Recognition of a helical site on FliJ by a minibinder

A surface that mixes hydrocarbon with positive charge asks two things of a binder: to cover the nonpolar patches, and to leave the charges either paired or solvated. This largely helical site on FliJ, a flagellar export protein from Chromobacterium, posed that problem, with aliphatic side chains and a tryptophan lying among arginines and lysines.

Target sequence: MSVENRLKNLSCLKAIQRVRVEKLEKDLALLNQQRDAYLKNIQSLQHMFDSMRVSGASCALEMNRADYRRQVLEMVKLHQWELSVHEAKMQAGREQLWQSALVQKKWEGAYEKVEKQYCHLQKVKEQKQQDELASQIFLRQPLIC

Starting binder, 71 residues: MSEEEREIEEILRRLIERSDRVLDKIFSLADEIEEAEDKGASDEEIDELIDEAKAFINLYKAYREAIRRLQ

The predicted pose of the binder on its target:
């Protein structure tokens, strides 16, 4: 396989991996926005629960308020559980991003190594062409006897 | 919402779904190439995988262009 073909192949792999990292970063940003929404919803429900005081009103009203407060507390617990599942998903995404970033660095390094080899070969080729031209100019000079 | 707008939105949804599947295939091929290299696969085997990846990259670009024109 030529050095030029290897550069093209490594350029392809490098580009693919860059897109993969960018997609994972975008996915994590979206997950973080969703996490913020969970936190805001939990805060709103906790405020509703804290603002509902059981007063010395009639027993029927106090029982209705206590039942409603219990339902809100159950909603808070459900949202907290959903948040914990979401945070685990975010952690898995961060691990994927870390691994993908390592692979990106691998392909970037491989590309740079082959690119340096290519540039060196071109410099050697150009030097040989310059040496050949100089030799041809020297040989055209008349011999003095 | 007009019937024409609904039809365009459905076409866009399908194109986006298909472009995402193509992108997943491209990532899978990159993983296959890395695994093949680690196992010492021949240059010819790796070239075939890269050629396949390039074909899917071209297909992905076509989906993205179609999506752009409909937006």

The binder's first helix met the target around L13 to K23 and V103 to W107, while its second ran from target M1 to I16. All structures and outcomes here were computed, and no affinity was measured. Each candidate was made from, and compared with, the incumbent, the best design up to that point.

1. F27T replaced a first-helix phenylalanine that lay against target I16, V19, R20 and K23. Predicted affinity fell sharply, and no reliable complex emerged. Threonine was probably too small and polar to cover the aliphatic residues and the hydrocarbon stems of the basic ones.

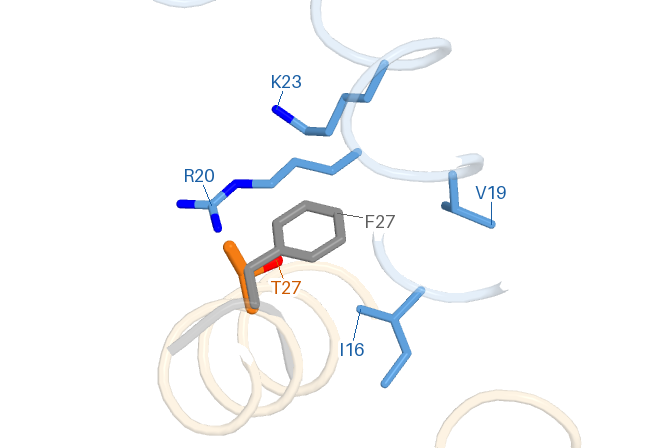
F27T laid onto the earlier pose, with the old side chain gray, the new one orange, and target I16, V19, R20 and K23 blue. The close-ups each come from a single predicted structure, whose polar contacts are dashed; some don't hold up in repeat predictions, and the text doesn't count them.

2. D31E+I33N lengthened the aspartate paired with target R20 and put an amide in place of the isoleucine touching target L13. The candidate was strongly disfavored by the calculation, which left its placement uncertain. Loss of nonpolar cover or a misaligned salt bridge could each have contributed.

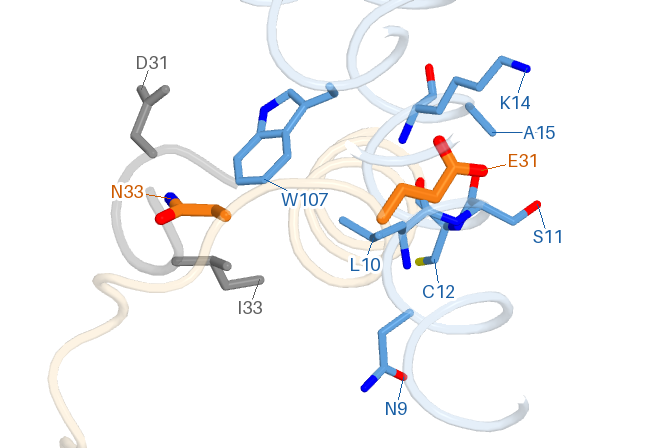
D31E+I33N laid onto the earlier pose, near target N9, L10, C12 and W107.

3. D38S+I50R removed a salt-bridge partner of target K106 and exchanged the second-helix isoleucine resting on target N9. The modelled interaction became much weaker, with no dependable binding geometry. Both edits made the binder more positive, which may have suited this basic site poorly.

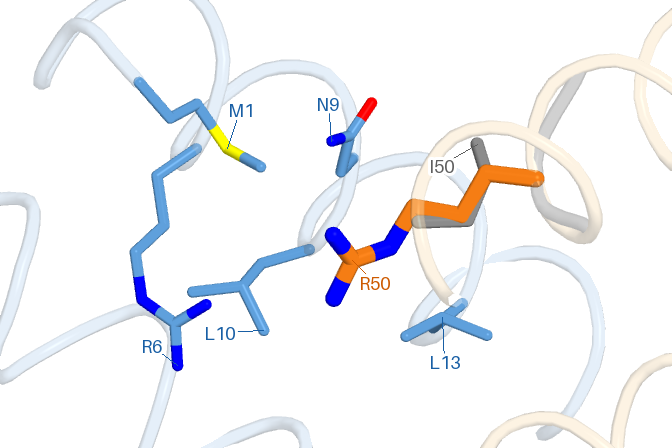
I50R laid onto the earlier pose, with target M1, R6, N9, L10 and L13.

4. F27V put a small hydrocarbon in place of the ring spanning target I16, V19, R20 and K23. It underperformed badly in silico and could not be placed with confidence. Since valine fared like the similarly shaped threonine, nonpolar character alone seemed insufficient here.

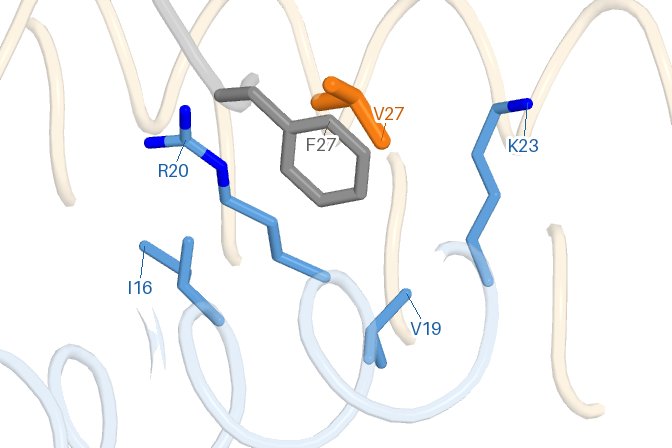
F27V beside target I16, V19, R20 and K23.

5. D43I+I50Q changed second-helix residues that touched target M1 and N9, respectively. The result was inferior by the score. Binder I43 found no steady partner, while Q50 hydrogen-bonded to target N9 and touched C12. The binder shifted, bringing its A30 onto target I16 and its I57 onto target A15. That probably failed to repay the separation of binder F27, D31 and I33 from target I16, R20 and L13, respectively.

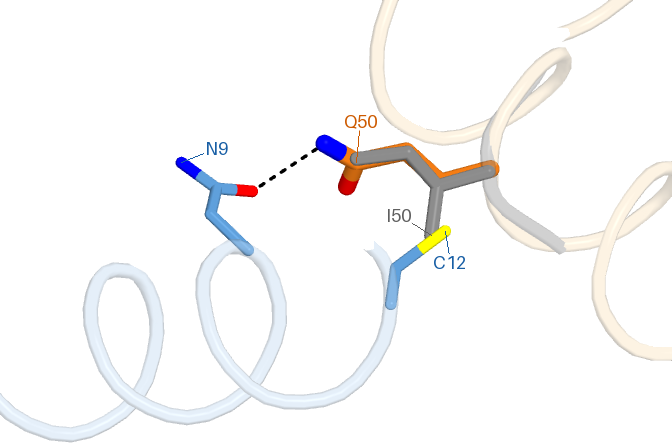
I50Q with target N9 and C12, the old binder laid onto the new pose.

6. F27L+K54E substituted leucine for the ring over the target's I16 patch and reversed the charge of the lysine beside target C12. Predicted affinity dropped steeply, leaving no trustworthy arrangement to inspect. The missing ring, the new acid or both might have been responsible.

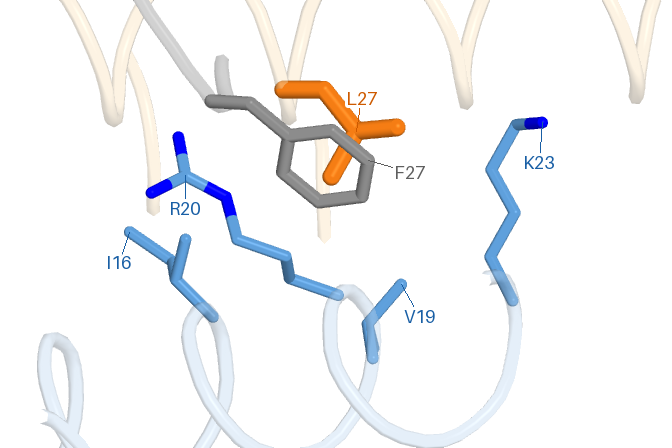
F27L with target I16, V19, R20 and K23.

7. E34M+K54R replaced a glutamate that lay on target V103 and W107 while pairing with K106, along with the lysine next to target C12. This candidate outperformed the starting design in silico and became the incumbent, carrying both edits forward. Binder M34 gave up the salt bridge but stayed on target V103 and W107. Binder R54 only grazed target K8, N9 and C12, and binder D47 gained a hydrogen bond to target N5. Methionine plausibly suited the valine and indole better than a carboxylate, which is costly to dehydrate, although neither edit was tested alone.

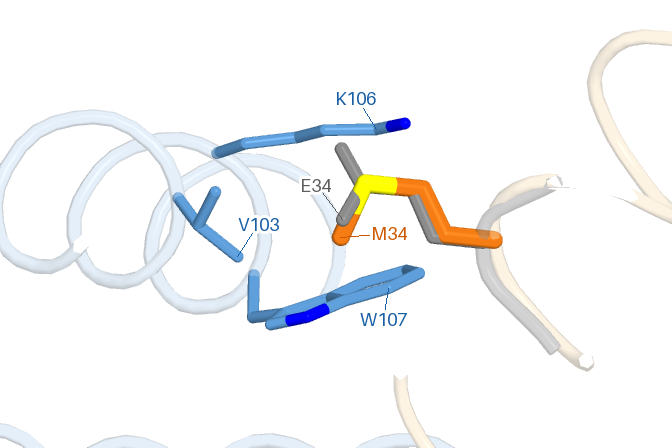
E34M with target V103, K106 and W107.

8. I26M+A30M altered an isoleucine on target I16 and an alanine that scarcely reached target L13 and I16. The modelled interaction weakened. Binder M26 now met target V19, and binder M30 reached target L13, I16 and W107. Despite some added packing elsewhere, binder E37 left target W107, binder D38 lost its bridge to target K106, and binder R64 approached the like-charged target K26. The flexible methionines may have gained contact at the expense of the surrounding fit.

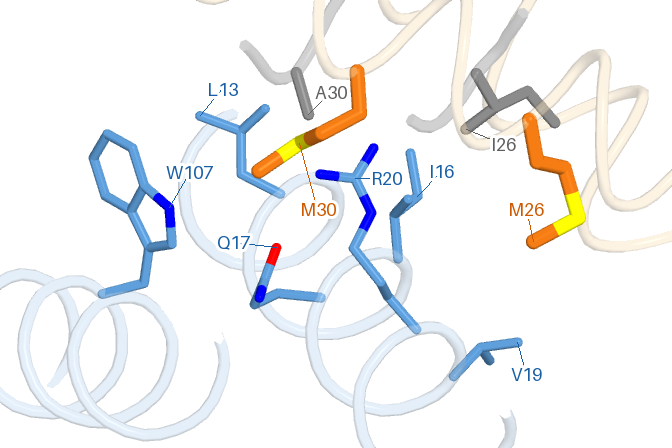
I26M+A30M among target L13, I16, Q17, V19, R20 and W107.

9. D47Y+I57L exchanged the aspartate hydrogen-bonded to target N5 and N9 and the isoleucine against target I16. Predicted affinity was essentially unchanged, so the incumbent stayed. Binder Y47 rested on target M1 and binder L57 kept target I16, while binder F27, E37 and D38 lost their respective contacts with target I16, W107 and K106. The new packing may have offset these losses and the missing hydrogen bonds.

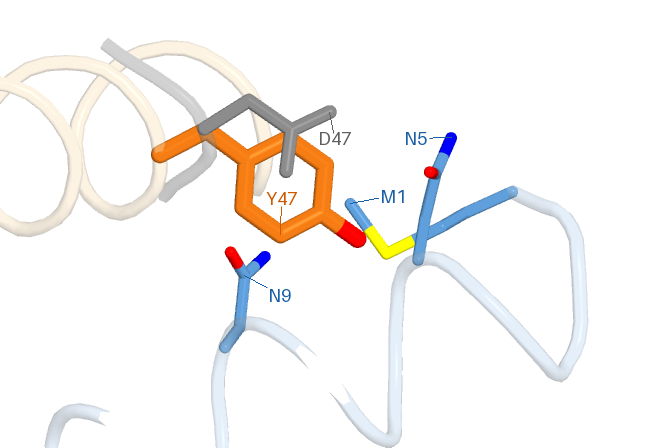
D47Y with target M1, N5 and N9.

10. L23I moved the branch point of a first-helix leucine that only brushed target V19 and K23. The candidate was far inferior by the score and lacked a well-defined binding mode. Such light contacts did not explain the result, though branching nearer the backbone might have disturbed the binder's own helix.

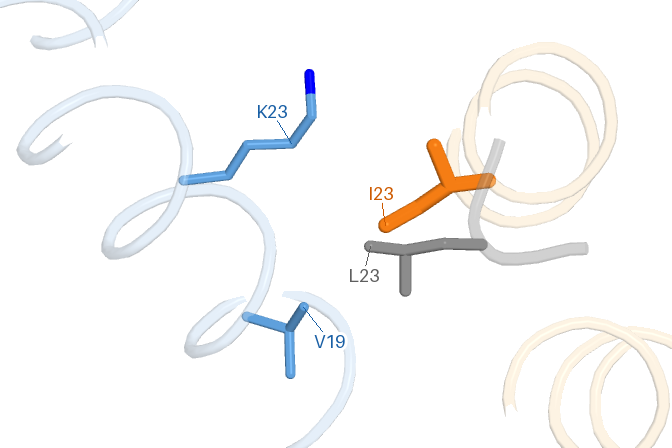
Binder edit L23I beside target V19 and K23.

11. D43M made a nonpolar residue of the aspartate next to target M1. The calculation disfavored it. Methionine still touched target M1, but the hydrogen bond between binder D47 and target N5 disappeared. Aspartate, often favorable near the start of a helix, may have helped position this end of the binder.

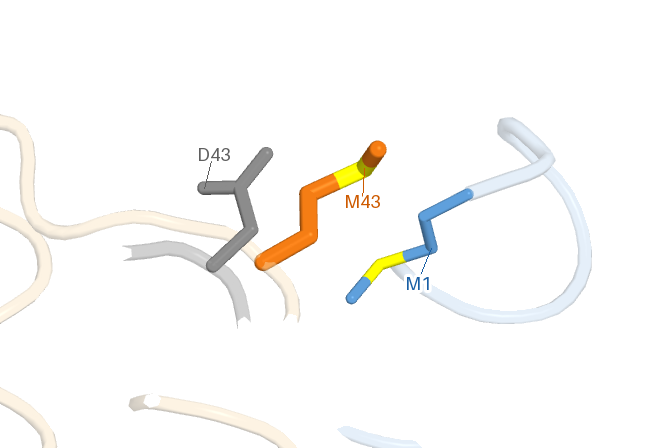
D43M beside target M1.

12. F27E+M34W placed an acid where the ring covered the target's I16 patch and enlarged the methionine on target V103 and W107. A large fall in predicted affinity followed, without a credible complex. Glutamate probably made a poor cover for hydrocarbon despite the nearby positive charges, and the tryptophan's effect could not be separated.

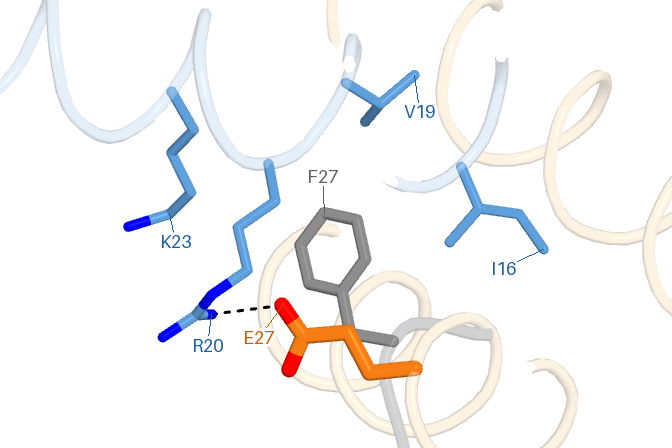
F27E with target I16, V19, R20 and K23.

13. R54A truncated the arginine that lightly touched target K8, N9 and C12. The modelled interaction grew far weaker, and the binder's position became uncertain. The sparse contacts gave little explanation, but a long, basic side chain appeared to matter at this position.

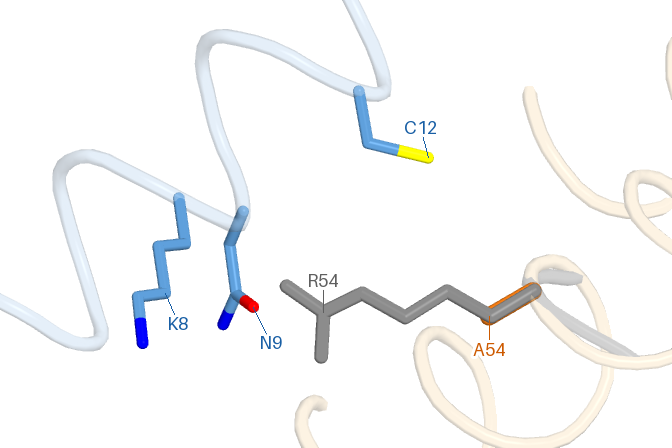
R54A laid onto the earlier pose, with target K8, N9 and C12.

14. I50Q, now on its own, replaced the isoleucine seated against target N9 and L13. It underperformed the incumbent in silico by a wide margin. Glutamine again hydrogen-bonded to target N9 and touched C12, and again the binder shifted. Binder E37 and D43 gained hydrogen bonds, but F27 left target I16 and V19, and binder D31 parted from target R20. The new polar contacts apparently came at the cost of a better overall alignment.

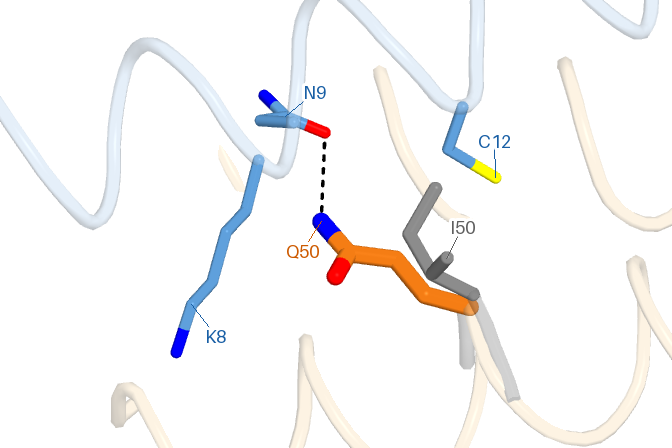
I50Q with target K8, N9 and C12, the old binder laid onto the new pose.

15. F27Y+I50L added a hydroxyl to the ring on the target's I16 patch and reshaped the side chain on target N9 and L13. The pair was heavily disfavored by the calculation, which found no convincing placement. At least one of these positions seemed sensitive even to a conservative edit.

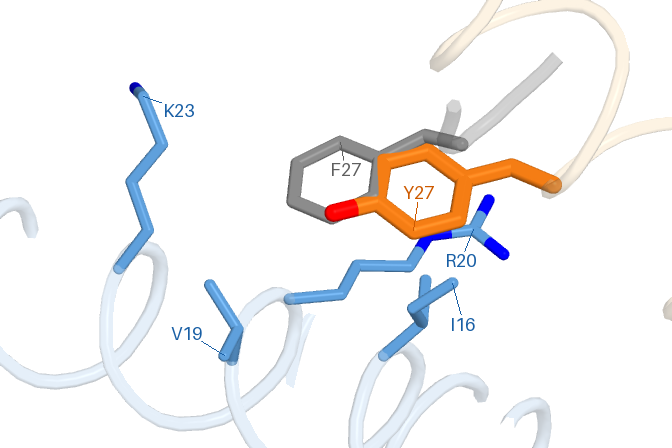
F27Y against target I16, V19, R20 and K23.

16. D43F introduced a ring in place of the aspartate touching target M1. Predicted affinity fell. The phenylalanine made only glancing contact with target R6, suggesting that this edge offered little burial to compensate for the lost acid.

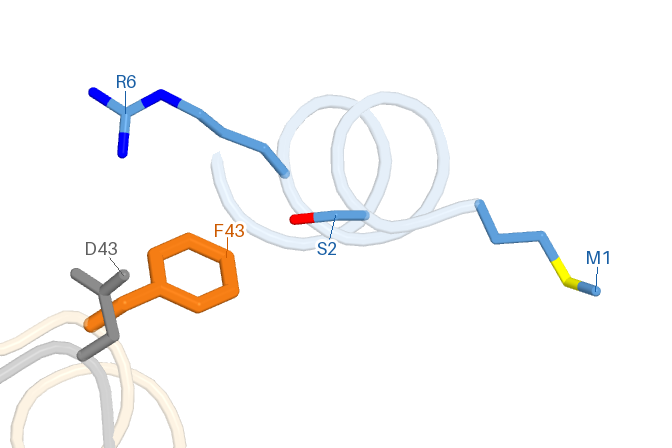
D43F near target M1, S2 and R6.

17. R54T put a short polar residue in place of the arginine skirting target K8, N9 and C12. By the score it was greatly inferior, and no reliable geometry was obtained. As with alanine, lost reach or charge was a plausible cause.

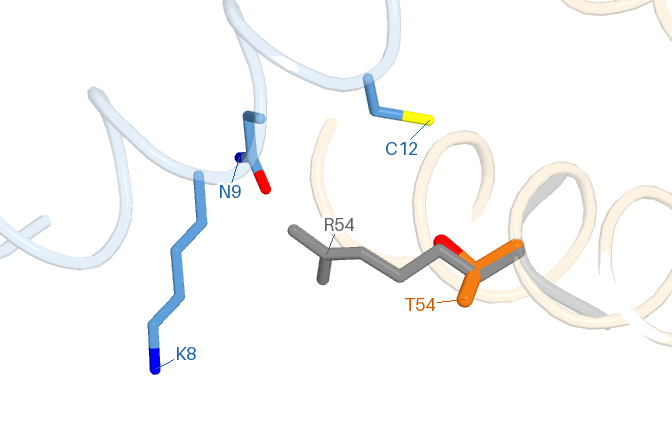
R54T laid onto the earlier pose, near target K8, N9 and C12.

18. A30I enlarged the first-helix alanine that just reached target L13 and I16. Predicted affinity rose, and the candidate became the incumbent. Binder I30 nestled against target L13, I16, Q17 and W107, with a backbone hydrogen bond to W107. As the binder shifted, its I33 moved from target L13 to W107, its M34 traded target V103 for K106, its D47 met target M1, and its F27 left target V19. Isoleucine probably filled space that alanine had left open between the target's helical segments.

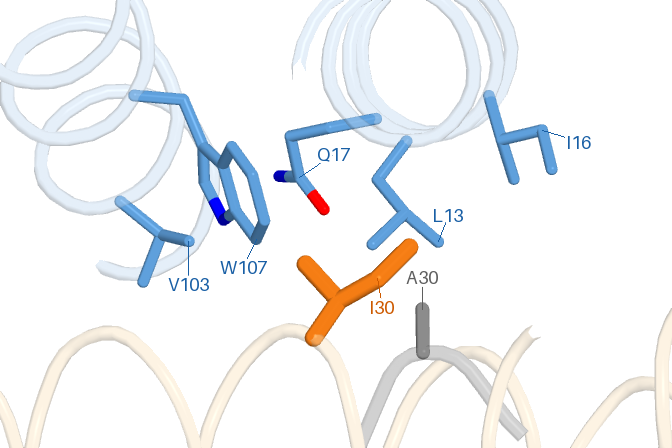
A30I among target L13, I16, Q17, V103 and W107.

The best design overall was A30I+E34M+K54R, which had a confidently predicted interface and was far superior to the start by the score.

Final sequence: MSEEEREIEEILRRLIERSDRVLDKIFSLIDEIMEAEDKGASDEEIDELIDEARAFINLYKAYREAIRRLQ

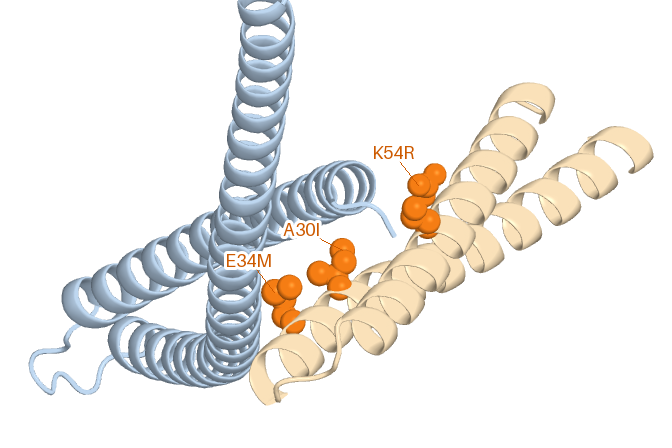
The whole final complex, with the target pale blue, the binder pale orange and the side chains that differ from the start as orange spheres.

The predictions favored a nonpolar core over target L13, I16 and W107. On the binder, this meant phenylalanine at 27, isoleucine at 30 and 50, and methionine at 34, though the last was only introduced together with R54. Binder I26, I33, A53 and I57 completed that surface. Around it, the favored design kept binder aspartates at 31, 38 and 47, paired respectively with target R20, K106 and R6, and a long basic residue at 54, whose arginine ultimately hydrogen-bonded to target N9.

The calculations argued against small replacements at binder positions 27 and 54, glutamine at 50, nonpolar replacements for D43, and isoleucine for L23. They also cautioned against accepting a new hydrogen bond when it came with a shift that pulled the binder's phenylalanine off target I16 and broke the salt bridge to target R20.